# Shaping a minibinder against a Fido domain protein

A phenylalanine on one of the target's helices lies amid a patch of nonpolar side chains, with lysines and arginines around the edges. This is the binding site on our target, a Fido domain-containing protein from the Sinorhizobium/Ensifer group.

Target sequence: MKPISFDALVQAHDLTIKRHGGLPGIRDEGAIRGAIARPVNVALYEDDVTAGRLAAAVCVGIAKAYGFTDGNKRAALFALAMQLLILGFKLDASQKDTRDVIWAVADGNIGEAELAVWVDAHLLPTDH

Starting binder, 87 residues: MSKQEKMEKALKELLKKPLDEIFEEIEKEAESTGIDPAIILVMVLAAALMLAVPGEDPEESKQNLKQFKDLMDHPDKFGIDFGKDDN

Predicted complex (target, then binder):
Amino acid sequence: MKPISFDALVQAHDLTIKRHGGLPGIRDEGAIRGAIARPVNVALYEDDVTAGRLAAAVCVGIAKAYGFTDGNKRAALFALAMQLLILGFKLDASQKDTRDVIWAVADGNIGEAELAVWVDAHLLPTDH
Amino acid sequence: MSKQEKMEKALKELLKKPLDEIFEEIEKEAESTGIDPAIILVMVLAAALMLAVPGEDPEESKQNLKQFKDLMDHPDKFGIDFGKDDN
């Protein structure tokens, strides 16, 4: 189980802040690194883990850790995308639906398991 | 060749292309797969960032970051809206 790169995620965050606004910077680096490690722990301790379960783990982790000053939901979208690519998948969903589901999980309206089910329903292999 | 090696090679080849060819490839993929072209662009940006982070070849990393920056400076393509967080 390969985690996403911390440096890649920080670069994504910095560039999205520059383009779309918000305060730059990292509030809690440990929280970000802990969130990145979540799929590794899921794969280590759970049986029959799906790609959606792994991708949801890092997405929820970033969205709710408040590790960045601003832009945690935007960073969570990129973390989801990066983790899926590592696992060999593209996300087959609209931009609107993807933003809505991530915002819903960040706001506490759906849970991590519900996000995992949604992600699993919207996968396409990268070699398709 | 492994799936990872094929994907990495394909992404490196894509990132060497001029921007208009990258956008054309995204449109072709959207047509063939039915995936929202905005999501395909997000996936390409994510891939570019992963390849741009320090690896074995500093010159290639610099080139990939340049392409990612150029893609981000095209805000009217595919109507991408990453949104603002209320953090």

All structures and changes in binding here are computed, and none is measured in the lab.

That phenylalanine is target F78. The binder's third helix covers it, along with target A81, M82 and L85. The second helix and the following loop meet the target around K90 and Q95, the fourth helix meets target L15 and R19, and the tail reaches target G71 to R74. Each mutant is compared with the parent sequence, meaning the best design so far.

## D36V and F82L

With the replacements D36V and F82L, computed binding goes down sharply. In the parent sequence, loop residue D36 touches target S94 and hydrogen-bonds to the backbone of Q95, while the tail's F82 rests against target H20, R74 and F78. The mutant cannot be placed reliably on the target, and this pair alone cannot tell us which replacement is responsible.

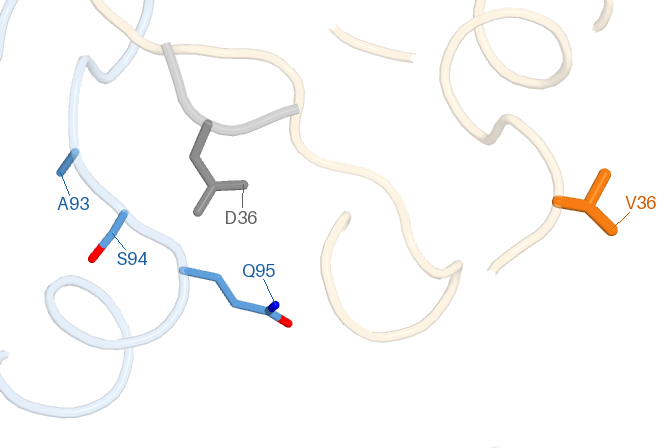
D36V laid onto the parent's pose, with the old side chain gray, the new one orange and target A93, S94 and Q95 blue. Each close-up shows one of several predicted models, with close polar atoms joined by dashes; the text follows the consensus of the predictions, so the two can differ.

## E29F

E29F sends computed binding far down. From the second helix, E29 lies against target K90 and forms a salt bridge with it. Phenylalanine brings bulk and no charge to pair with the lysine, which may be why no dependable complex emerges.

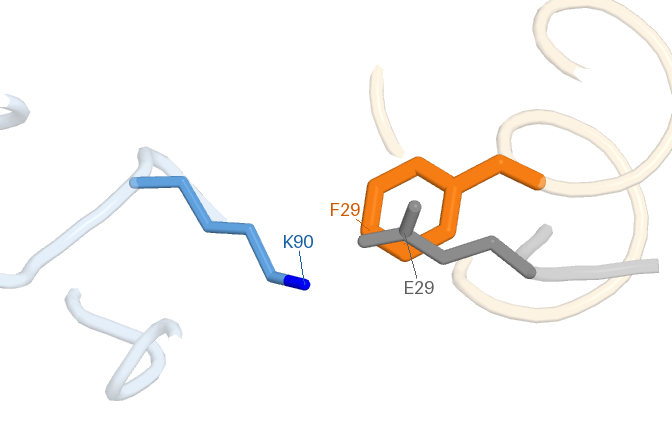
E29F beside target K90.

## A46R

Computed binding drops steeply with A46R. The methyl group of A46, in the third helix, sits against target A81. Two facing alanines imply a close fit, probably too tight and too nonpolar for arginine, and the mutant's position is left uncertain.

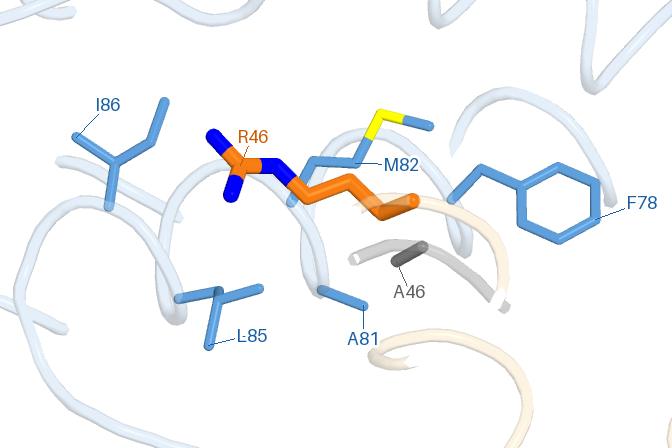
A46R among target F78, A81, M82, L85 and I86.

## K3D and A46K

Together, K3D and A46K also take computed binding far down. K3, in the first helix, only grazes target D127, whereas A46 faces target A81 within the nonpolar patch. The new lysine is the likelier cause, though the mutant has no trustworthy structure and neither replacement is isolated.

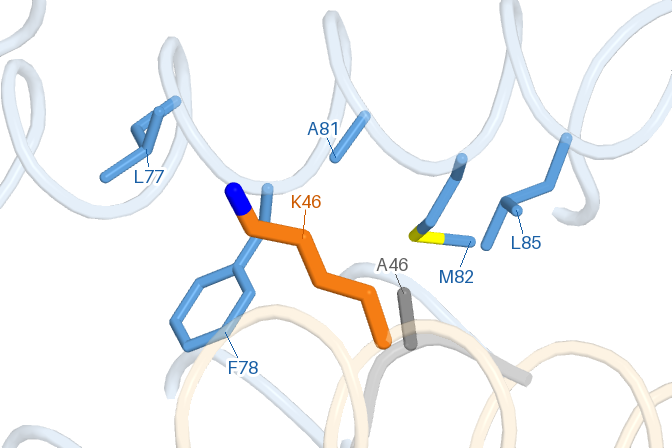
A46K with target L77, F78, A81, M82 and L85.

## M50E

M50E leaves computed binding about level. In the third helix, M50 touches target M82, L85 and I86. Glutamate keeps the M82 contact and hydrogen-bonds to the backbone of target S5. Elsewhere, binder V53 leaves target D7 and A8, and binder G79 loses its backbone bond to target Q95. The new bond may offset these losses, and the parent sequence stays.

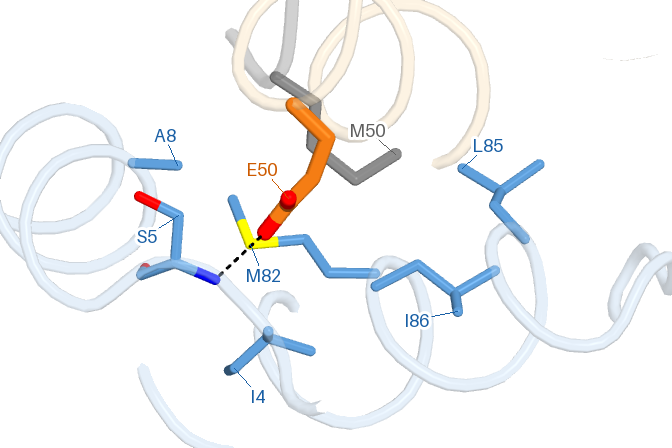
M50E near target S5, M82, L85 and I86.

## D36T

On its own, D36T brings computed binding down a long way. The mutant has no clear placement, so we reason from the parent sequence. Target Q95 lies at the start of a helix, where exposed backbone amides typically welcome a negative carboxylate. Threonine can hydrogen-bond too, but it is neutral and branched, and probably cannot fill aspartate's role.

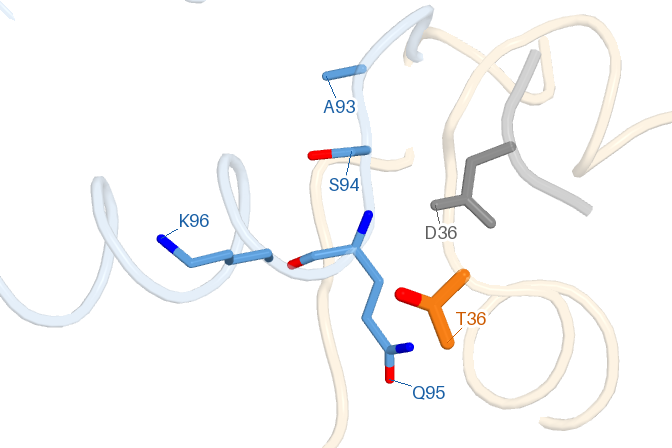
D36T laid onto the parent's pose, beside target A93, S94, Q95 and K96.

## F82V

Computed binding falls heavily for F82V. The binder's ring spans target H20, R74 and F78, a reach that valine lacks, and the mutant finds no well-defined seat. The earlier leucine mutant is consistent with a need for a broad aromatic side chain here, but only valine isolates the position.

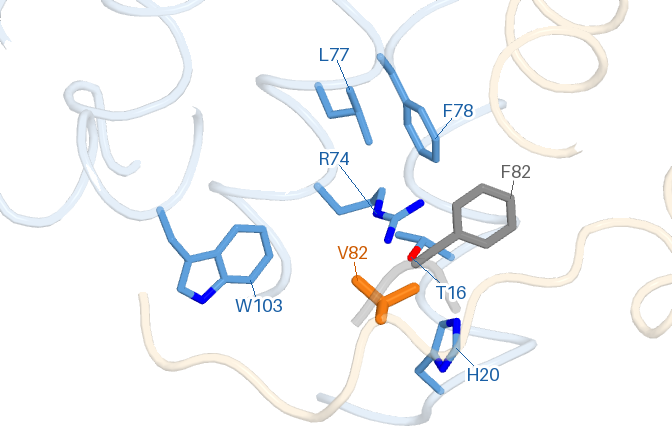
F82V among target H20, R74, L77 and F78.

## A46I

With A46I, computed binding again goes far down. Isoleucine suits the nonpolar chemistry around target A81, yet it gives no reliable complex. Since arginine, lysine and isoleucine all exceed alanine in size, crowding is the simplest shared explanation.

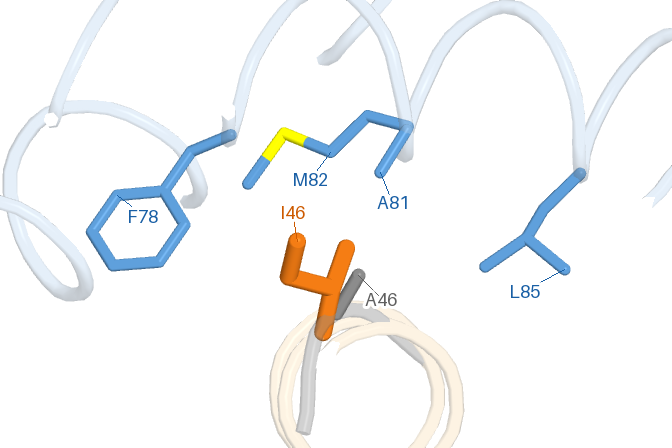
A46I facing target F78, A81, M82 and L85.

## A38T and N87Y

Computed binding holds roughly steady with A38T and N87Y. In the third helix, T38 keeps alanine's contact with target Q95 and adds a hydrogen bond to it. At the binder's end, N87 touches target Y66 and D70 and bonds to N72 and the T69 backbone, whereas tyrosine finds no lasting partner. Other contacts shift too, with binder D85 now touching target W103. Gains and losses may cancel, and neither replacement is kept.

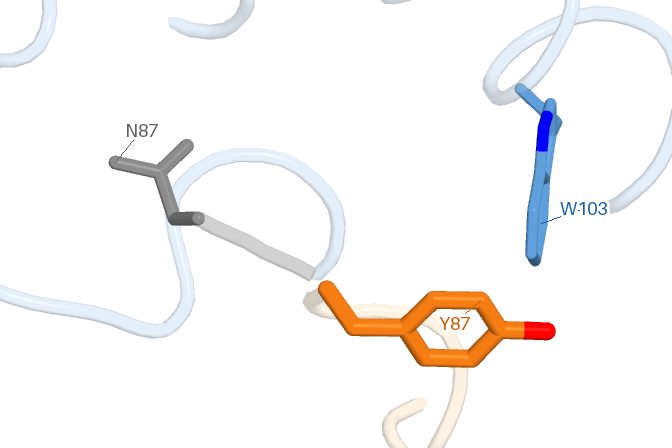
N87Y and target W103, with the old binder laid onto the new pose.

## D36A and D73E

Pairing D36A with D73E lowers computed binding greatly. Alanine cannot make the side-chain bond to the backbone of target Q95, while glutamate keeps the charge with which the fourth helix's D73 pairs with target R19. The mutant's geometry is unresolved, but D36T points suspicion toward position 36.

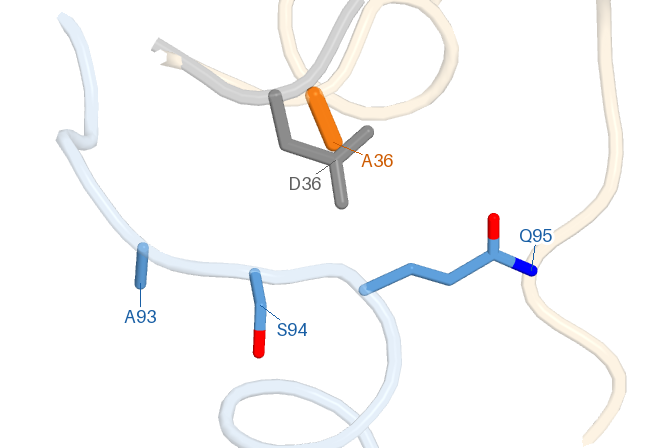
D36A next to target A93, S94 and Q95.

## P75E

Computed binding goes up with P75E. Proline, in the fourth helix, only brushes target R19, whereas glutamate hydrogen-bonds to target H20. A flexible acid plausibly suits this arginine and histidine edge. Binder F68 also gains contact with target F78, and binder D85 trades a bond to the backbone of target G71 for a salt bridge with K73. This mutant becomes the parent sequence.

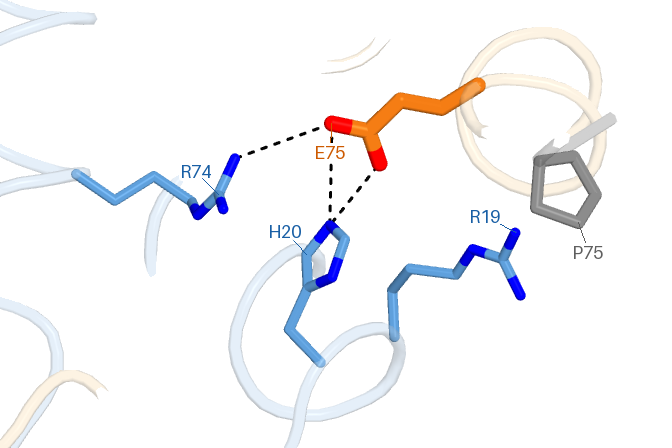
P75E with target R19, H20 and R74.

## D36Y and K69Y

For the mutant carrying D36Y and K69Y, computed binding goes down steeply. In the parent sequence, D36 sits against target S94 and Q95, and the fourth helix's K69 touches target L15. No credible arrangement is predicted for the tyrosines. Losing aspartate's bond to the Q95 backbone would fit every mutant at position 36, although K69Y may contribute.

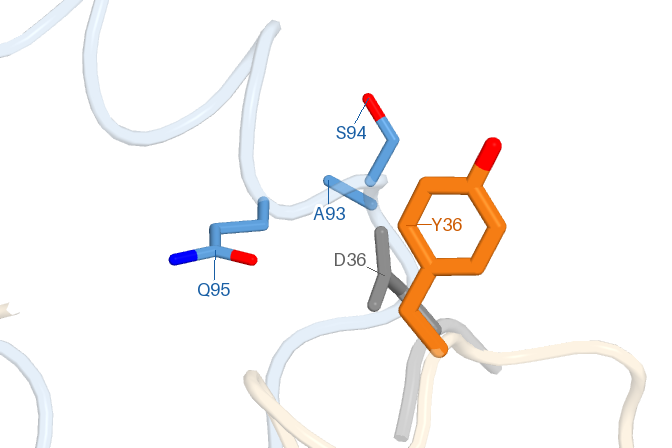
D36Y alongside target A93, S94 and Q95.

## I39K

I39K causes a large fall in computed binding. From the third helix, I39 nestles among target L91, S94, Q95 and T98. Lysine would probably bury a charge where a compact nonpolar group fits, though the mutant's structure is too uncertain to show this.

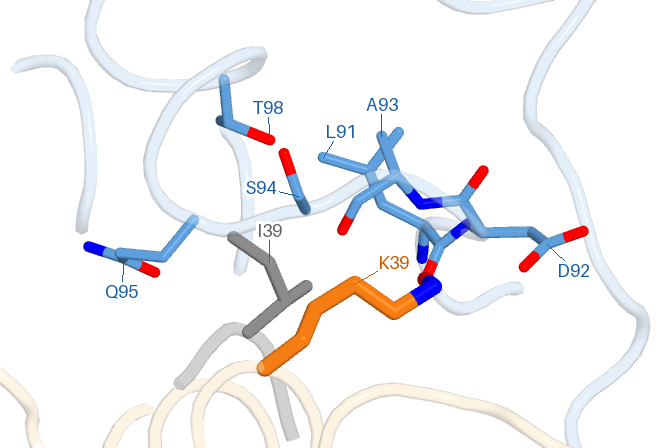
I39K among target L91, S94, Q95 and T98.

## D85Y

D85Y takes computed binding up by a large margin. The tail's aspartate touches target G71, bonds to the backbone of N72, K73 and R74, and forms a salt bridge with K73. Tyrosine instead lies against target K73, R74, L77, R99 and I102 and hydrogen-bonds to the R99 backbone. Its ring likely covers nonpolar surface that aspartate cannot use.

Around target R19, binder D73 gains a salt bridge and a backbone bond, and binder E75 makes contact as M72 loses its packing there. D85Y joins P75E in the parent sequence.

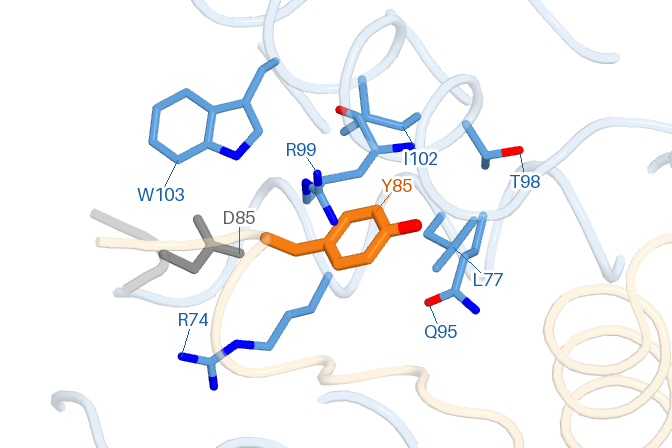
D85Y with target R74, L77, R99 and I102, the old binder laid onto the new pose.

## M50Q

Computed binding goes down with M50Q. Glutamine still touches target M82 and I86 but loses L85, and binder Y85 loses its bond to the backbone of target R99. Both polar replacements at position 50 shed nonpolar contact, and only glutamate gains a bond to target S5. That may explain their different outcomes, though their parent sequences also differ. Methionine stays.

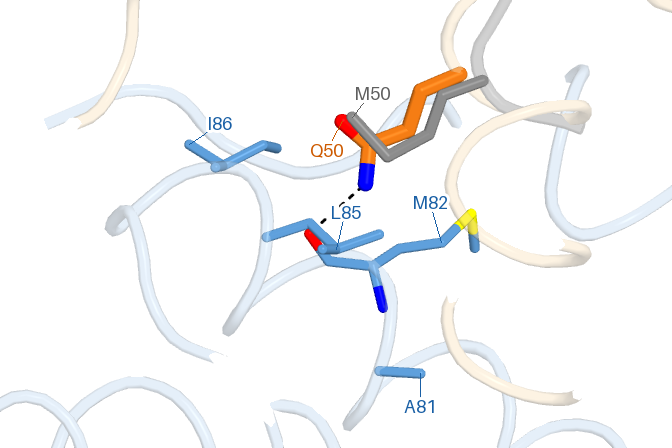
M50Q beside target A81, M82, L85 and I86.

## L11Y and M72L

Combining L11Y and M72L moves computed binding up. In the first helix, L11 has no consistent target contact, but the longer tyrosine reaches target L85. In the fourth, L72 keeps the backbone hydrogen bond to target R19 and adds packing against L15, T16 and R19. In the tail, F82 gains contact with target R74, while D86 loses a salt bridge to target K73. Either replacement could account for the improvement, and both are carried forward.

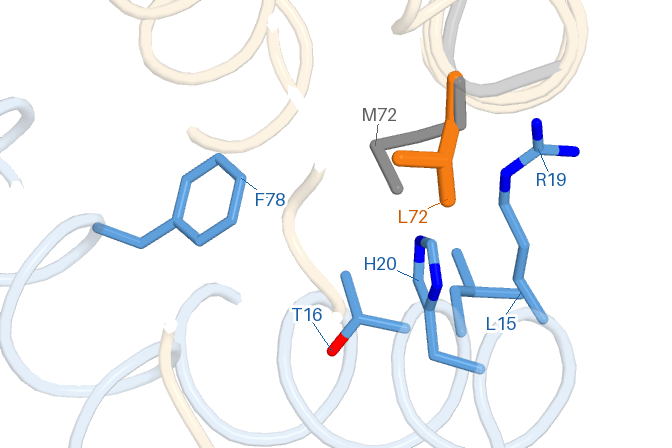
M72L near target L15, T16, R19, H20 and F78.

## M43S

Little happens to computed binding with M43S. The third helix's methionine lies against target A81, L85 and K90, while serine merely skims L85, K90 and L91. Binder E29 also loses its packing against target K90. New contacts may compensate, as binder M7, L45 and L49 meet target T126, F78 and M82 respectively. The replacement is not kept.

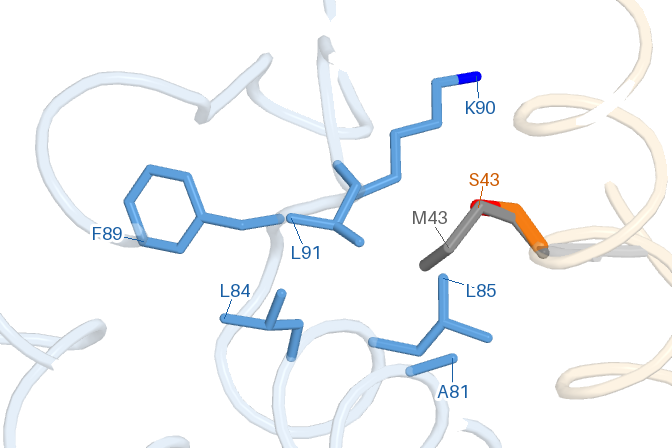
M43S with target A81, L85, K90 and L91.

## D86G

With D86G, computed binding is essentially unchanged. In the parent sequence, the tail's D86 bonds to the backbone of target N72, K73 and R74, much as D85 does before its replacement, and forms a salt bridge with R74. Glycine makes only a backbone bond to target R74, and binder F82 loses its own. Binder L45, K84 and N87 gain contact with target F78, R99 and D70 respectively, but the contacts do not fully explain why the loss costs so little. The parent sequence stands.

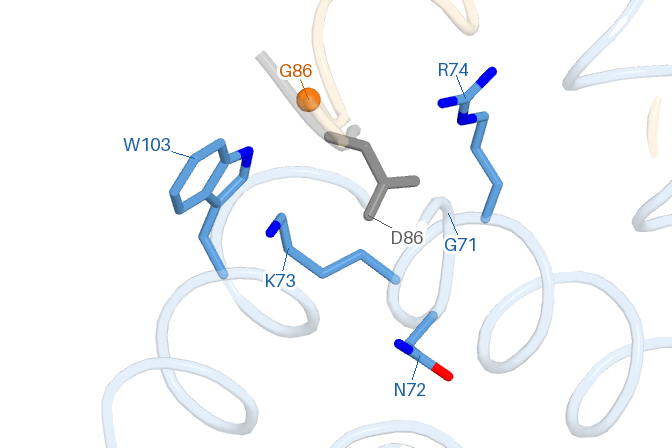
D86G beside target G71, N72, K73, R74 and W103.

## L11Y, M72L, P75E and D85Y together

The best design carries these four replacements, and its computed binding is far above that of the start.

Final sequence: MSKQEKMEKAYKELLKKPLDEIFEEIEKEAESTGIDPAIILVMVLAAALMLAVPGEDPEESKQNLKQFKDLLDHEDKFGIDFGKYDN

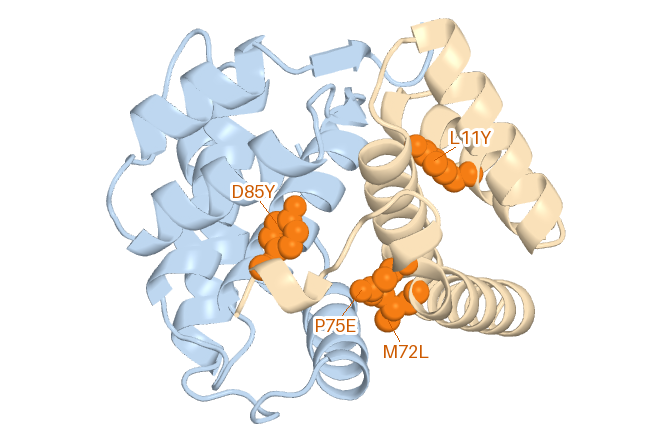
The whole final complex, with the target pale blue, the binder pale orange and side chains that differ from the start as orange spheres.

## What this target wants from a binder

At the center, the predictions favor a close nonpolar fit: alanine at binder position 46 opposite target A81, isoleucine at 39 beside target L91 and T98, and phenylalanine at 82 against target H20, R74 and F78. The largest gain comes from tyrosine at 85, which reaches target L77, R99 and I102.

Around the edge, they favor acids with specific partners: binder E29 for target K90, binder D36 for the backbone of target Q95, and binder E75 for target R19 and H20. Tyrosine at 11 and leucine at 72 are favored as a pair, adding packing at target L85 and around target L15.

The predictions argue against enlarging binder A46, shrinking F82 to valine, putting lysine at 39, or giving up the acids at 29 and 36. Position 50 prefers methionine to glutamine, although glutamate is tolerated in the starting design. Positions 38, 43, 86 and 87 accept the replacements tried with little change in computed binding, so a contact in a model does not by itself make a side chain essential.